# Shaping a nanobody against a tyrosine recombinase

The target is a tyrosine recombinase from Enterobacterales, or possibly one domain of it. The site is a patch of helices and loops, with a hydrophobic middle and acidic residues along its rim.

Target sequence: MPNRRYLTESEVHRLLVAAKQGRNPERDCCLIWMCYIHGCRVSEISHWRLSDVDFASECIYIHRLKNGFSTIHPLYPIEKEVLFSWIAKRSSYKNAESDWVFLSRNGNRISRQVMTPTY

Starting nanobody: QVQLQESGGGLVQAGGSLRLSCAASRSGVIIILANWYRQPPGMQRELVATIISGDGEMYADSVKGRFTISRDRARNTVYLQMNSLKPEDTGVYYCNALISGITSGRKGFYWGQGTQVTVSS

Structure prediction before any mutation:
């Protein structure tokens, strides 16, 4: 089985503080919360598609990258808050008609380096 | 095939109001996320307002407090109420929406044809 590195509560807090002061606060806060709650790697979350979000049922279909099964997860209130806030802001990014949930400012799917610490 | 139809544009004096509408052209679909964009004369299209399921609304700074985005779920229609209009609000207003088929669950982004708003001084 692949090793998963889970964020600690302290790491989440530090990353959220840094993200709120960064260039993409809504995107990065959403990403941090999703990594924390779902225990997912950035490489997995970077492949989330709008087509996998069921906005009416407030759930998301989560795909594993390798040999894993895909599962359906309800969105907790904090997940809904940060995800919907990001998706609304995402309309201002380049290539906002892309199916990727997480976009760079250039309109590409985000890379693993979004989560690289700057501290 | 889904089309968005904007209406409600026109000529208005500064300080006036207009209400734009954006309706999906067929049954069996729902609007999940809707955006209003505008293209001022000689400028690039810019985002004005966004509405998403669960009452999430966002506005460009230039229109906060003057414009209100809303939806009527029963009529599958999104509105932009524009108050205290200024000449700099002049432009073509476009509706853009993420739309899902009710039975299929397929999602896609669609644009309307645009509606002209002209605000005279």
């Amino acid at each position: 089985m692949p090793n998963r590195r889970y964020l600690t509560e302290s790491e989440v807090h530090r990353l959220l503080v840094a993200a709120k002061q960064g260039r993409n606060p809504e995107r990065d806060c959403c990403l941090i919360w999703m990594c924390y709650i779902h225990g997912c790697r950035v490489s997995e979350i970077s492949h989330w598609r709008l087509s996998d979000v069921d906005f009416a049922s407030e759930c998301i279909y989560i795909h594993r990258l390798k040999n894993g099964f895909s599962t359906i997860h309800p969105l907790y209130p904090i997940e809904k808050e940060v995800l919907f806030s990001w998706i609304a802001k995402r309309s201002s990014y380049k290539n906002a008609e892309s199916d990727w949930v997480f976009l760079s400012r250039n309109g590409n799917r985000i890379s693993r380096q979004v989560m690289t610490p700057t501290y | 095939q889904v089309q968005l139809q904007e209406s409600g544009g026109g000529l208005v004096q500064a300080g006036g109001s207009l209400r734009l509408s954006c309706a999906a052209s067929r049954s069996g679909v729902i609007i999940i996320l809707a955006n209003w964009y505008r293209q001022p004369p000689g400028m690039q299209r810019e985002l004005v307002a966004t509405i998403i399921s669960g009452d999430g609304e966002m506005y460009a700074d230039s229109v906060k407090g003057r414009f209100t985005i809303s939806r009527d779920r029963a009529r599958n229609t999104v509105y932009l109420q524009m108050n205290s209009l200024k000449p700099e609000d002049t432009g073509v207003y476009y509706c853009n929406a993420l739309i899902s088929g009710i039975t299929s669950g397929r999602k896609g982004f669609y644009w309307g044809q645009g509606t002209q708003v002209t605000v005279s001084s």

Residues are numbered sequentially along each chain, without an antibody numbering scheme. At the start, the binder's CDR loops gather around target Phe55, Phe84, Ile87 and Ala88, while its framework reaches target Ser91 and Glu97. Every structure and binding change here is computed, and none is measured. Each mutant is built on and compared with the best design so far, the incumbent.

## 1. T50L and F109M

Problem: With T50L and F109M, does the binder hold the target any differently?

Solution: Yes, it is predicted to lose hold. In the incumbent, CDR2 Thr50 rests on target Ala88, and CDR3 Phe109 lies against target Leu50 and Glu97. The mutant has no reliable pose, so neither the bulkier leucine nor the missing ring can be singled out. The starting design stays.

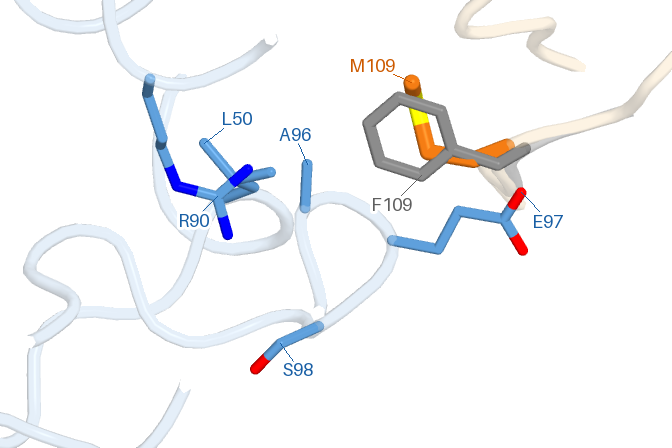
F109M overlaid on the earlier pose, with the old side chain gray, the new one orange, and target residues including Leu50 and Glu97 blue. Each close-up shows one of several predicted models, with close polar atoms joined by dashes; the description keeps to bonds found in a majority of the models.

## 2. I30Y and K107T

Problem: Would I30Y with K107T mature affinity?

Solution: Yes, predicted affinity improves. In CDR1, Ile30 has no steady contact, whereas Tyr30 reaches target Phe55 and Ala56. In CDR3, Lys107 touches target Phe55 and hydrogen-bonds to the Val53 backbone, while the shorter threonine only grazes that area. The new aromatic packing plausibly outweighs this loss. Both substitutions carry forward.

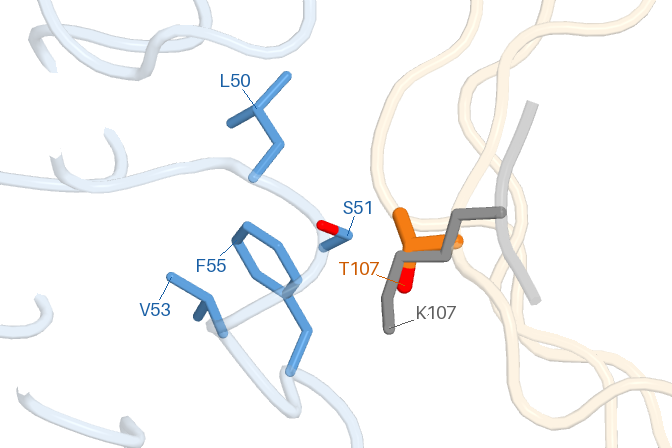
K107T beside target Leu50, Ser51, Val53 and Phe55.

## 3. Y30I and I52L

Problem: In which direction do Y30I and I52L push binding?

Solution: Sharply downward, in the prediction. Y30I removes the ring lying on target Phe55 and Ala56. I52L moves a branch point in CDR2, where isoleucine fits against target Phe84, Ile87 and Ala88. Either could spoil the hydrophobic fit, but no trustworthy pose emerges. The incumbent stands.

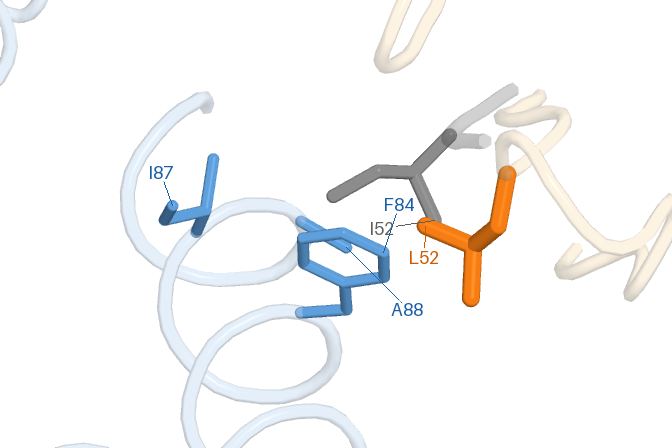
I52L beside target Phe84, Ile87 and Ala88.

## 4. L33S and M58F

Problem: Does swapping in L33S and M58F alter the binder's grip?

Solution: Yes, the modelled grip weakens. CDR1 Leu33 covers target Ile87, and CDR2 Met58 lies along target Ala88 and Lys89. Serine offers less nonpolar surface, and phenylalanine is less adaptable than methionine. Either might matter, though the mutant's placement is uncertain. Neither is kept.

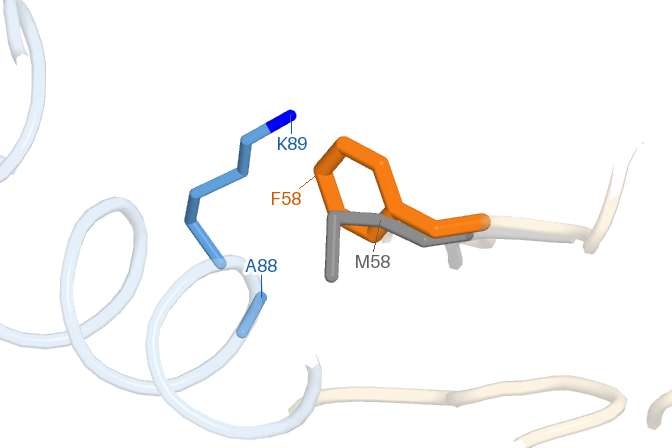
M58F beside target Ala88 and Lys89.

## 5. A34R and I102Y

Problem: Are A34R and I102Y an affinity-maturing pair?

Solution: Yes, computed affinity rises. Neither CDR1 position 34 nor CDR3 position 102 steadily touches the target, before or after. Binder Arg106 does gain contact with target Ser51, suggesting a loop adjustment, but the substituted residues offer no direct explanation. This mutant becomes the incumbent.

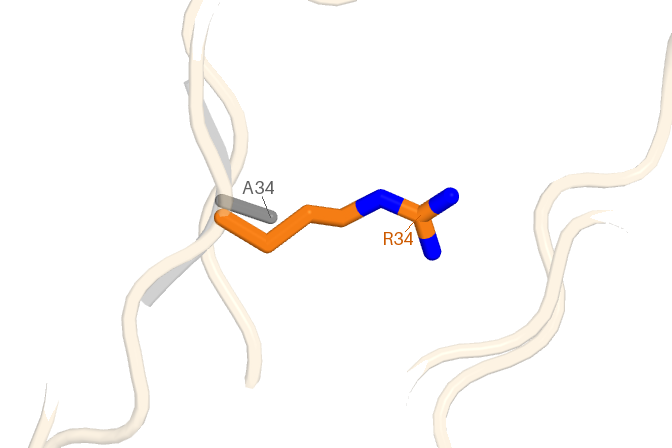
A34R, with no target residue close enough to draw.

## 6. L33E and I52V

Problem: Which way do L33E and I52V move binding?

Solution: Steeply downward, by prediction. Glutamate brings a charge to where binder Leu33 meets target Ile87, and valine shortens binder Ile52, which touches target Phe84 and Ala88. Burying an unpaired charge and leaving a gap are both generally costly, though no dependable pose confirms either here. Both are dropped.

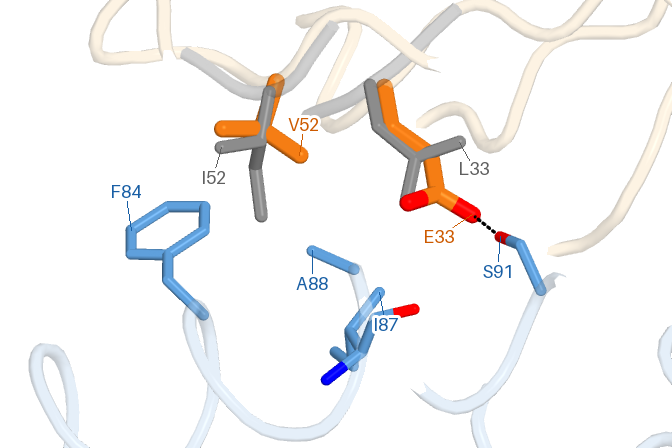
L33E and I52V near target Phe84, Ile87 and Ala88.

## 7. S100T and G101L

Problem: If we swap in S100T and G101L, does the hold change?

Solution: Yes, the binder is expected to hold on better. CDR3 Ser100 touches target Phe55 and hydrogen-bonds to the backbone there and at Ala56; Thr100 instead leans on target Asp54. Binder Gly101 brushes the target, while Leu101 makes no steady contact. Binder Tyr102 now meets target Ala56, so a reshaped loop may repay the lost bonds. Both substitutions stay.

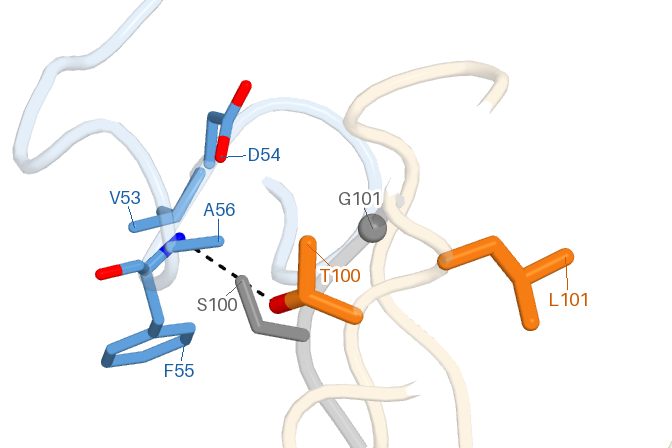
S100T and G101L near target Asp54, Phe55 and Ala56.

## 8. G105A and T107D

Problem: Would G105A with T107D count as affinity maturation?

Solution: No, predicted affinity erodes badly. In this incumbent, Thr107 nestles against target Leu50 and Phe55 and hydrogen-bonds to the Val53 backbone, while CDR3 Gly105 skims target Ser51, Val53 and Asp54. Aspartate may be unwelcome among hydrophobic and acidic neighbours, and alanine may restrict the loop. The mutant cannot be placed reliably and is discarded.

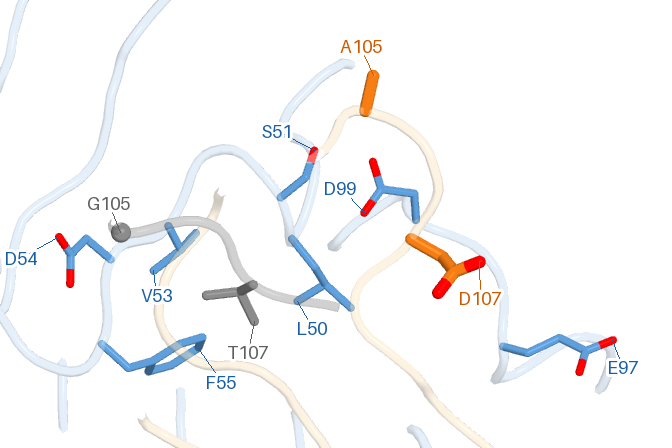
T107D and G105A overlaid on the earlier pose, near target Leu50, Val53, Asp54 and Phe55.

## 9. N35D and L98M

Problem: Where do N35D and L98M take binding?

Solution: Far downward, as modelled. CDR1 Asn35 hydrogen-bonds to target Ser91, and CDR3 Leu98 lightly touches target Leu50, Phe55 and Ile87. Aspartate adds charge and removes a hydrogen-bond donor, while methionine adds flexibility. With no convincing pose, the cause remains open. The incumbent is unchanged.

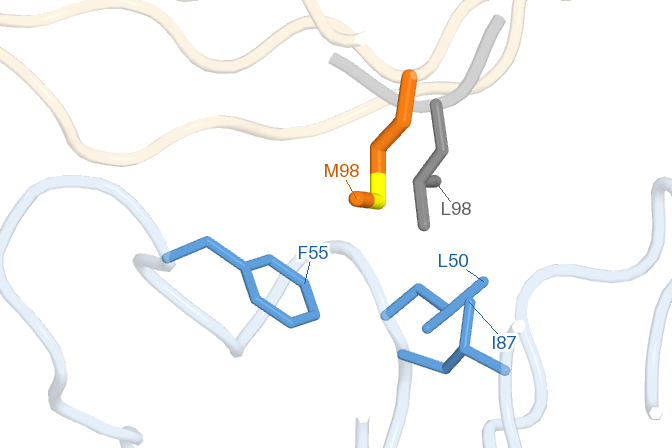
L98M overlaid on the earlier pose, near target Leu50, Phe55 and Ile87.

## 10. T100V and T107G

Problem: Does the binder hold on differently with T100V and T107G?

Solution: Yes, its predicted hold is much weaker. Valine removes the hydroxyl of binder Thr100, beside target Asp54. Glycine strips away the side chain of binder Thr107, which sits against target Leu50 and Phe55. Lost polarity or lost packing could be responsible, but the new pose is unresolved. Both threonines remain.

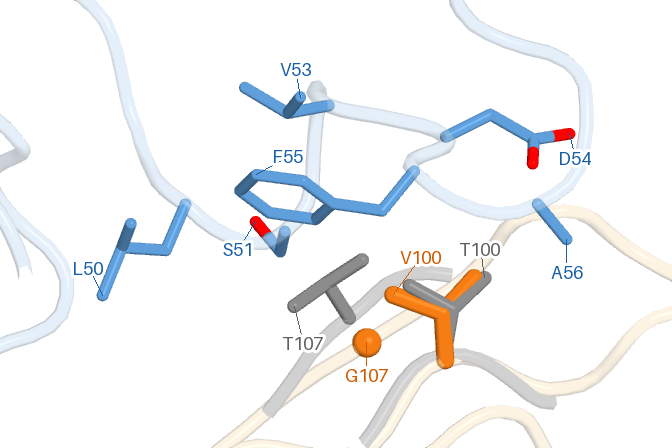
T107G and T100V overlaid on the earlier pose, near target Leu50, Val53, Asp54 and Phe55.

## 11. R106Q and T107M

Problem: Do R106Q and T107M mature affinity?

Solution: No, computed affinity erodes. Binder Arg106 touches target Ser51 and forms a salt bridge with Asp52; neutral glutamine does neither. Binder Met107 still packs against the target but lacks threonine's bond to the Val53 backbone. Binder Thr100 and Tyr102 also lose contacts, although Thr50 gains one with target Ala88. The polar links may help seat CDR3, and the incumbent keeps them.

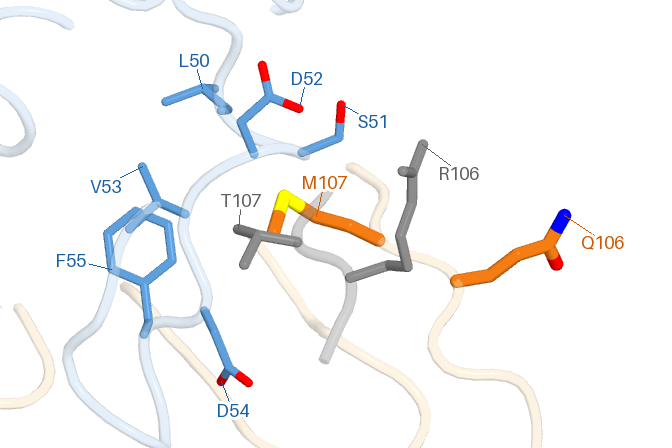
T107M and R106Q near target Ser51, Asp52, Val53 and Phe55.

## 12. I32V and D55G

Problem: With I32V and D55G swapped in, is the grip any different?

Solution: Yes, the modelled grip tightens. CDR1 Val32 touches target Phe55 and Phe84 just as isoleucine does, and CDR2 position 55 has no steady contact either way. Framework Arg45 gains a salt bridge to target Glu97. A small repositioning or the removal of negative charge might help, but the local contacts do not settle it. Both substitutions join the incumbent.

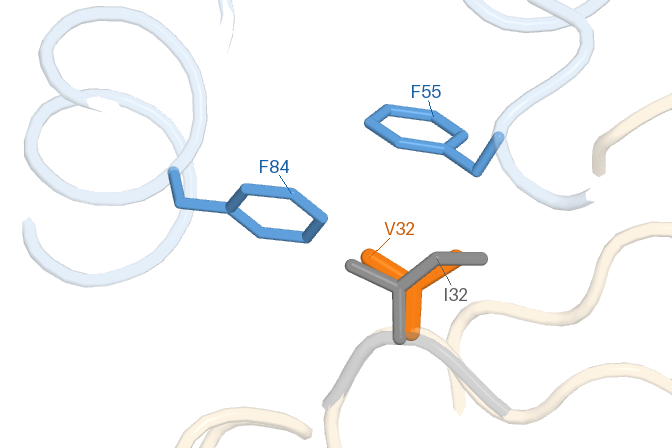
I32V beside target Phe55 and Phe84.

## 13. I52L and F109N

Problem: In which direction do I52L and F109N send binding?

Solution: Strongly downward, in the calculation. Binder Ile52 sits on target Phe84 and Ala88, and binder Phe109 on target Leu50, Ala96 and Glu97. The mutant finds no credible pose and is set aside. I52L has now appeared in two large setbacks, which casts suspicion on it without isolating it.

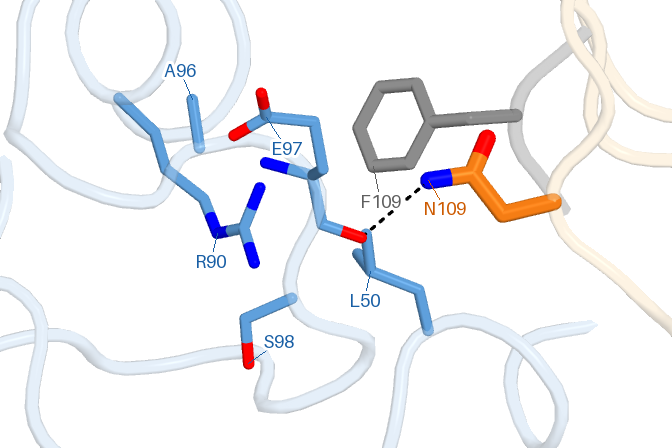
F109N near target Leu50, Ala96 and Glu97.

## 14. L33F and T100Q

Problem: Is L33F with T100Q an affinity-maturing change?

Solution: No, predicted affinity falls steeply. Binder Phe33 keeps leucine's contact with target Ile87. Binder Gln100 retains threonine's contacts, which now include a bond to the target Phe55 backbone, and adds hydrogen bonds to target Asp54 and the Ala56 backbone. Framework Trp111 gains a bond to target Glu97, but binder Thr107 loses its bond to target Val53. These contacts hardly explain so large a drop, though crowding might. Neither substitution survives.

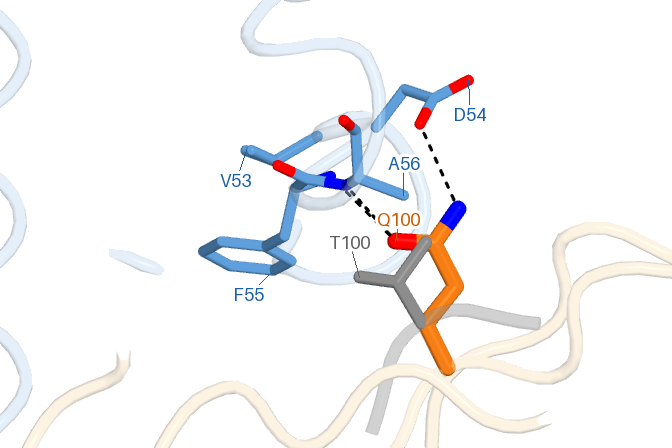
T100Q beside target Asp54, Phe55 and Ala56.

## 15. Y30F and G105A

Problem: Which way do Y30F and G105A push binding?

Solution: Downward, by prediction. Binder Phe30 still covers target Phe55 and Ala56, and binder Ala105 presses on target Asp54, which glycine only skims. Meanwhile, binder Thr100 loses its bond to the target Phe55 backbone. The added methyl may displace CDR3, though tyrosine's missing hydroxyl could also matter. The incumbent stays.

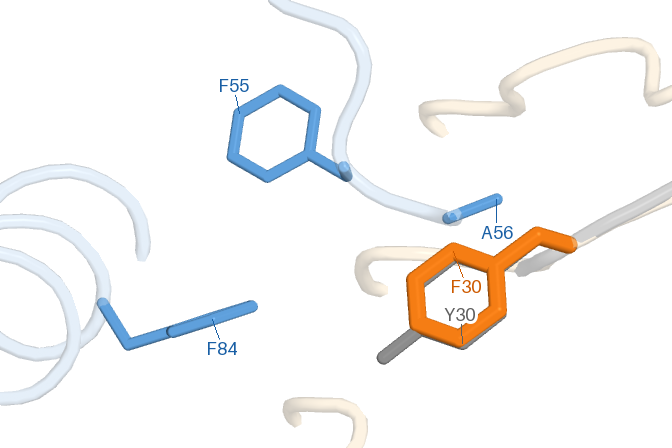
Y30F beside target Phe55, Ala56 and Phe84.

## 16. M58N and F109N

Problem: If we introduce M58N and F109N, does the binder hold on differently?

Solution: Not really; the predicted hold is about the same. Binder Met58 packs against target Ala88 and Lys89, whereas asparagine just brushes Ala88. Binder Asn109 likewise only grazes the area around target Leu50 and Glu97 that phenylalanine covers. Both large side chains seem dispensable, at least together, which points further toward I52L in mutant 13. The incumbent is retained.

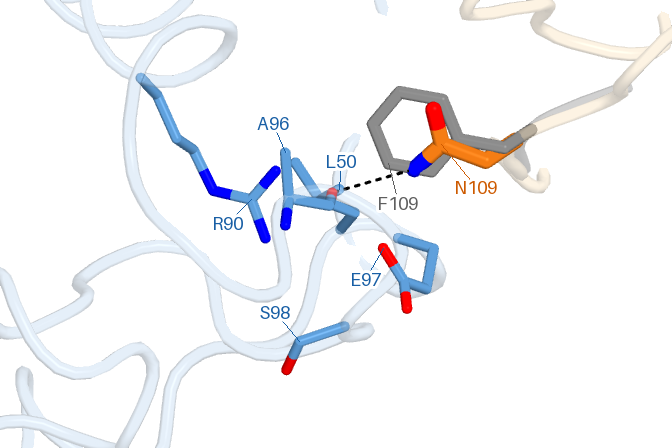
F109N near target Leu50, Arg90, Ala96, Glu97 and Ser98.

## 17. G105K and F109Y

Problem: Would G105K and F109Y mature affinity?

Solution: No, modelled affinity declines. Binder Tyr109 keeps phenylalanine's contacts and adds a hydrogen bond to target Arg90. Binder Lys105 settles on target Asp54 without a salt bridge, and binder Thr100 again loses its bond to target Phe55. The echo of mutant 15 suggests that a side chain at 105 disturbs the loop. Neither is adopted.

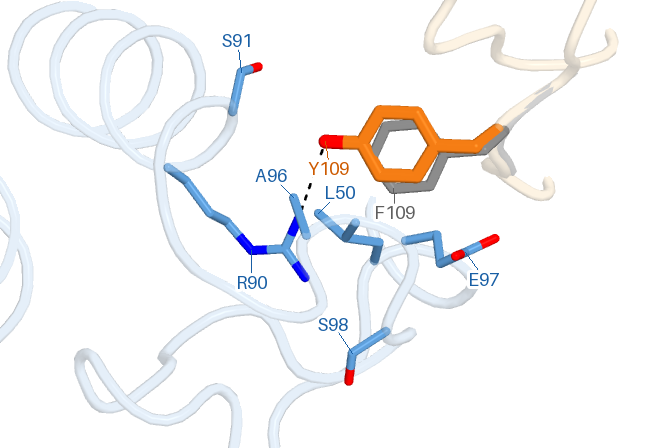
F109Y near target Leu50, Arg90, Ala96 and Glu97.

## 18. Y102K and G105T

Problem: In which direction do Y102K and G105T move binding?

Solution: Downward, as computed. Binder Lys102 scarcely reaches target Ala56, where tyrosine rests. Binder Thr105 packs against target Asp54, and binder Thr107 gains contact with target Leu50. Losing the ring or glycine's flexibility may cost more than these contacts return. Both substitutions are left behind.

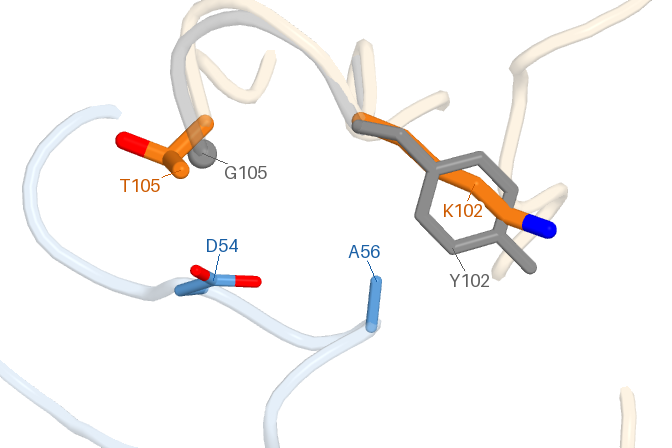
G105T and Y102K beside target Asp54 and Ala56.

## What this target wants

The best design is mutant 12, with a confidently modelled interface and far better predicted binding than the start. It carries I30Y, I32V, A34R, D55G, S100T, G101L, I102Y and K107T.

Final sequence: QVQLQESGGGLVQAGGSLRLSCAASRSGVYIVLRNWYRQPPGMQRELVATIISGGGEMYADSVKGRFTISRDRARNTVYLQMNSLKPEDTGVYYCNALITLYTSGRTGFYWGQGTQVTVSS

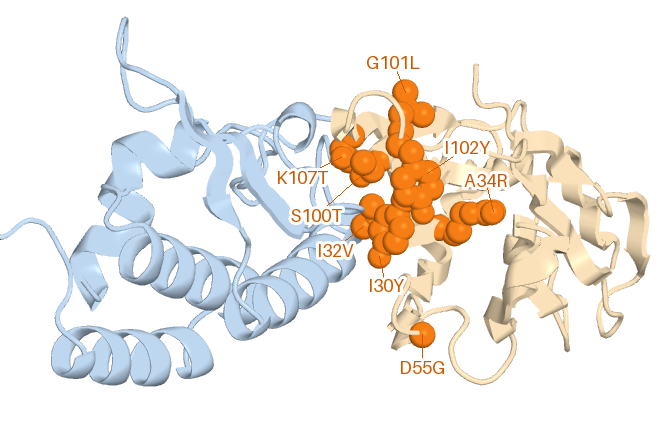
The whole final complex, with the target pale blue, the binder pale orange, and side chains that differ from the start as orange spheres.

Because the substitutions come in pairs, preferences at single positions are inferences. The predictions favor hydrophobic cover over target Phe55, Phe84, Ile87 and Ala88, supplied by binder Tyr30, Val32, Leu33, Ile52 and Leu98. Shape appears to matter, since even conservative replacements of Ile52 accompany large losses. Alongside, binder Asn35 and Tyr37 hydrogen-bond to target Ser91, and binder Arg45 pairs with target Glu97.

In CDR3, the predictions favor small, polar threonines at 100 and 107 that bond to the target backbone, an aromatic ring at 102, glycine at 105 and arginine at 106. Binder positions 58 and 109 tolerate asparagine together. The predictions argue against acidic residues at binder positions 33, 35 and 107, and against extra contacts that come at the expense of CDR3's hydrogen bonds to the target backbone.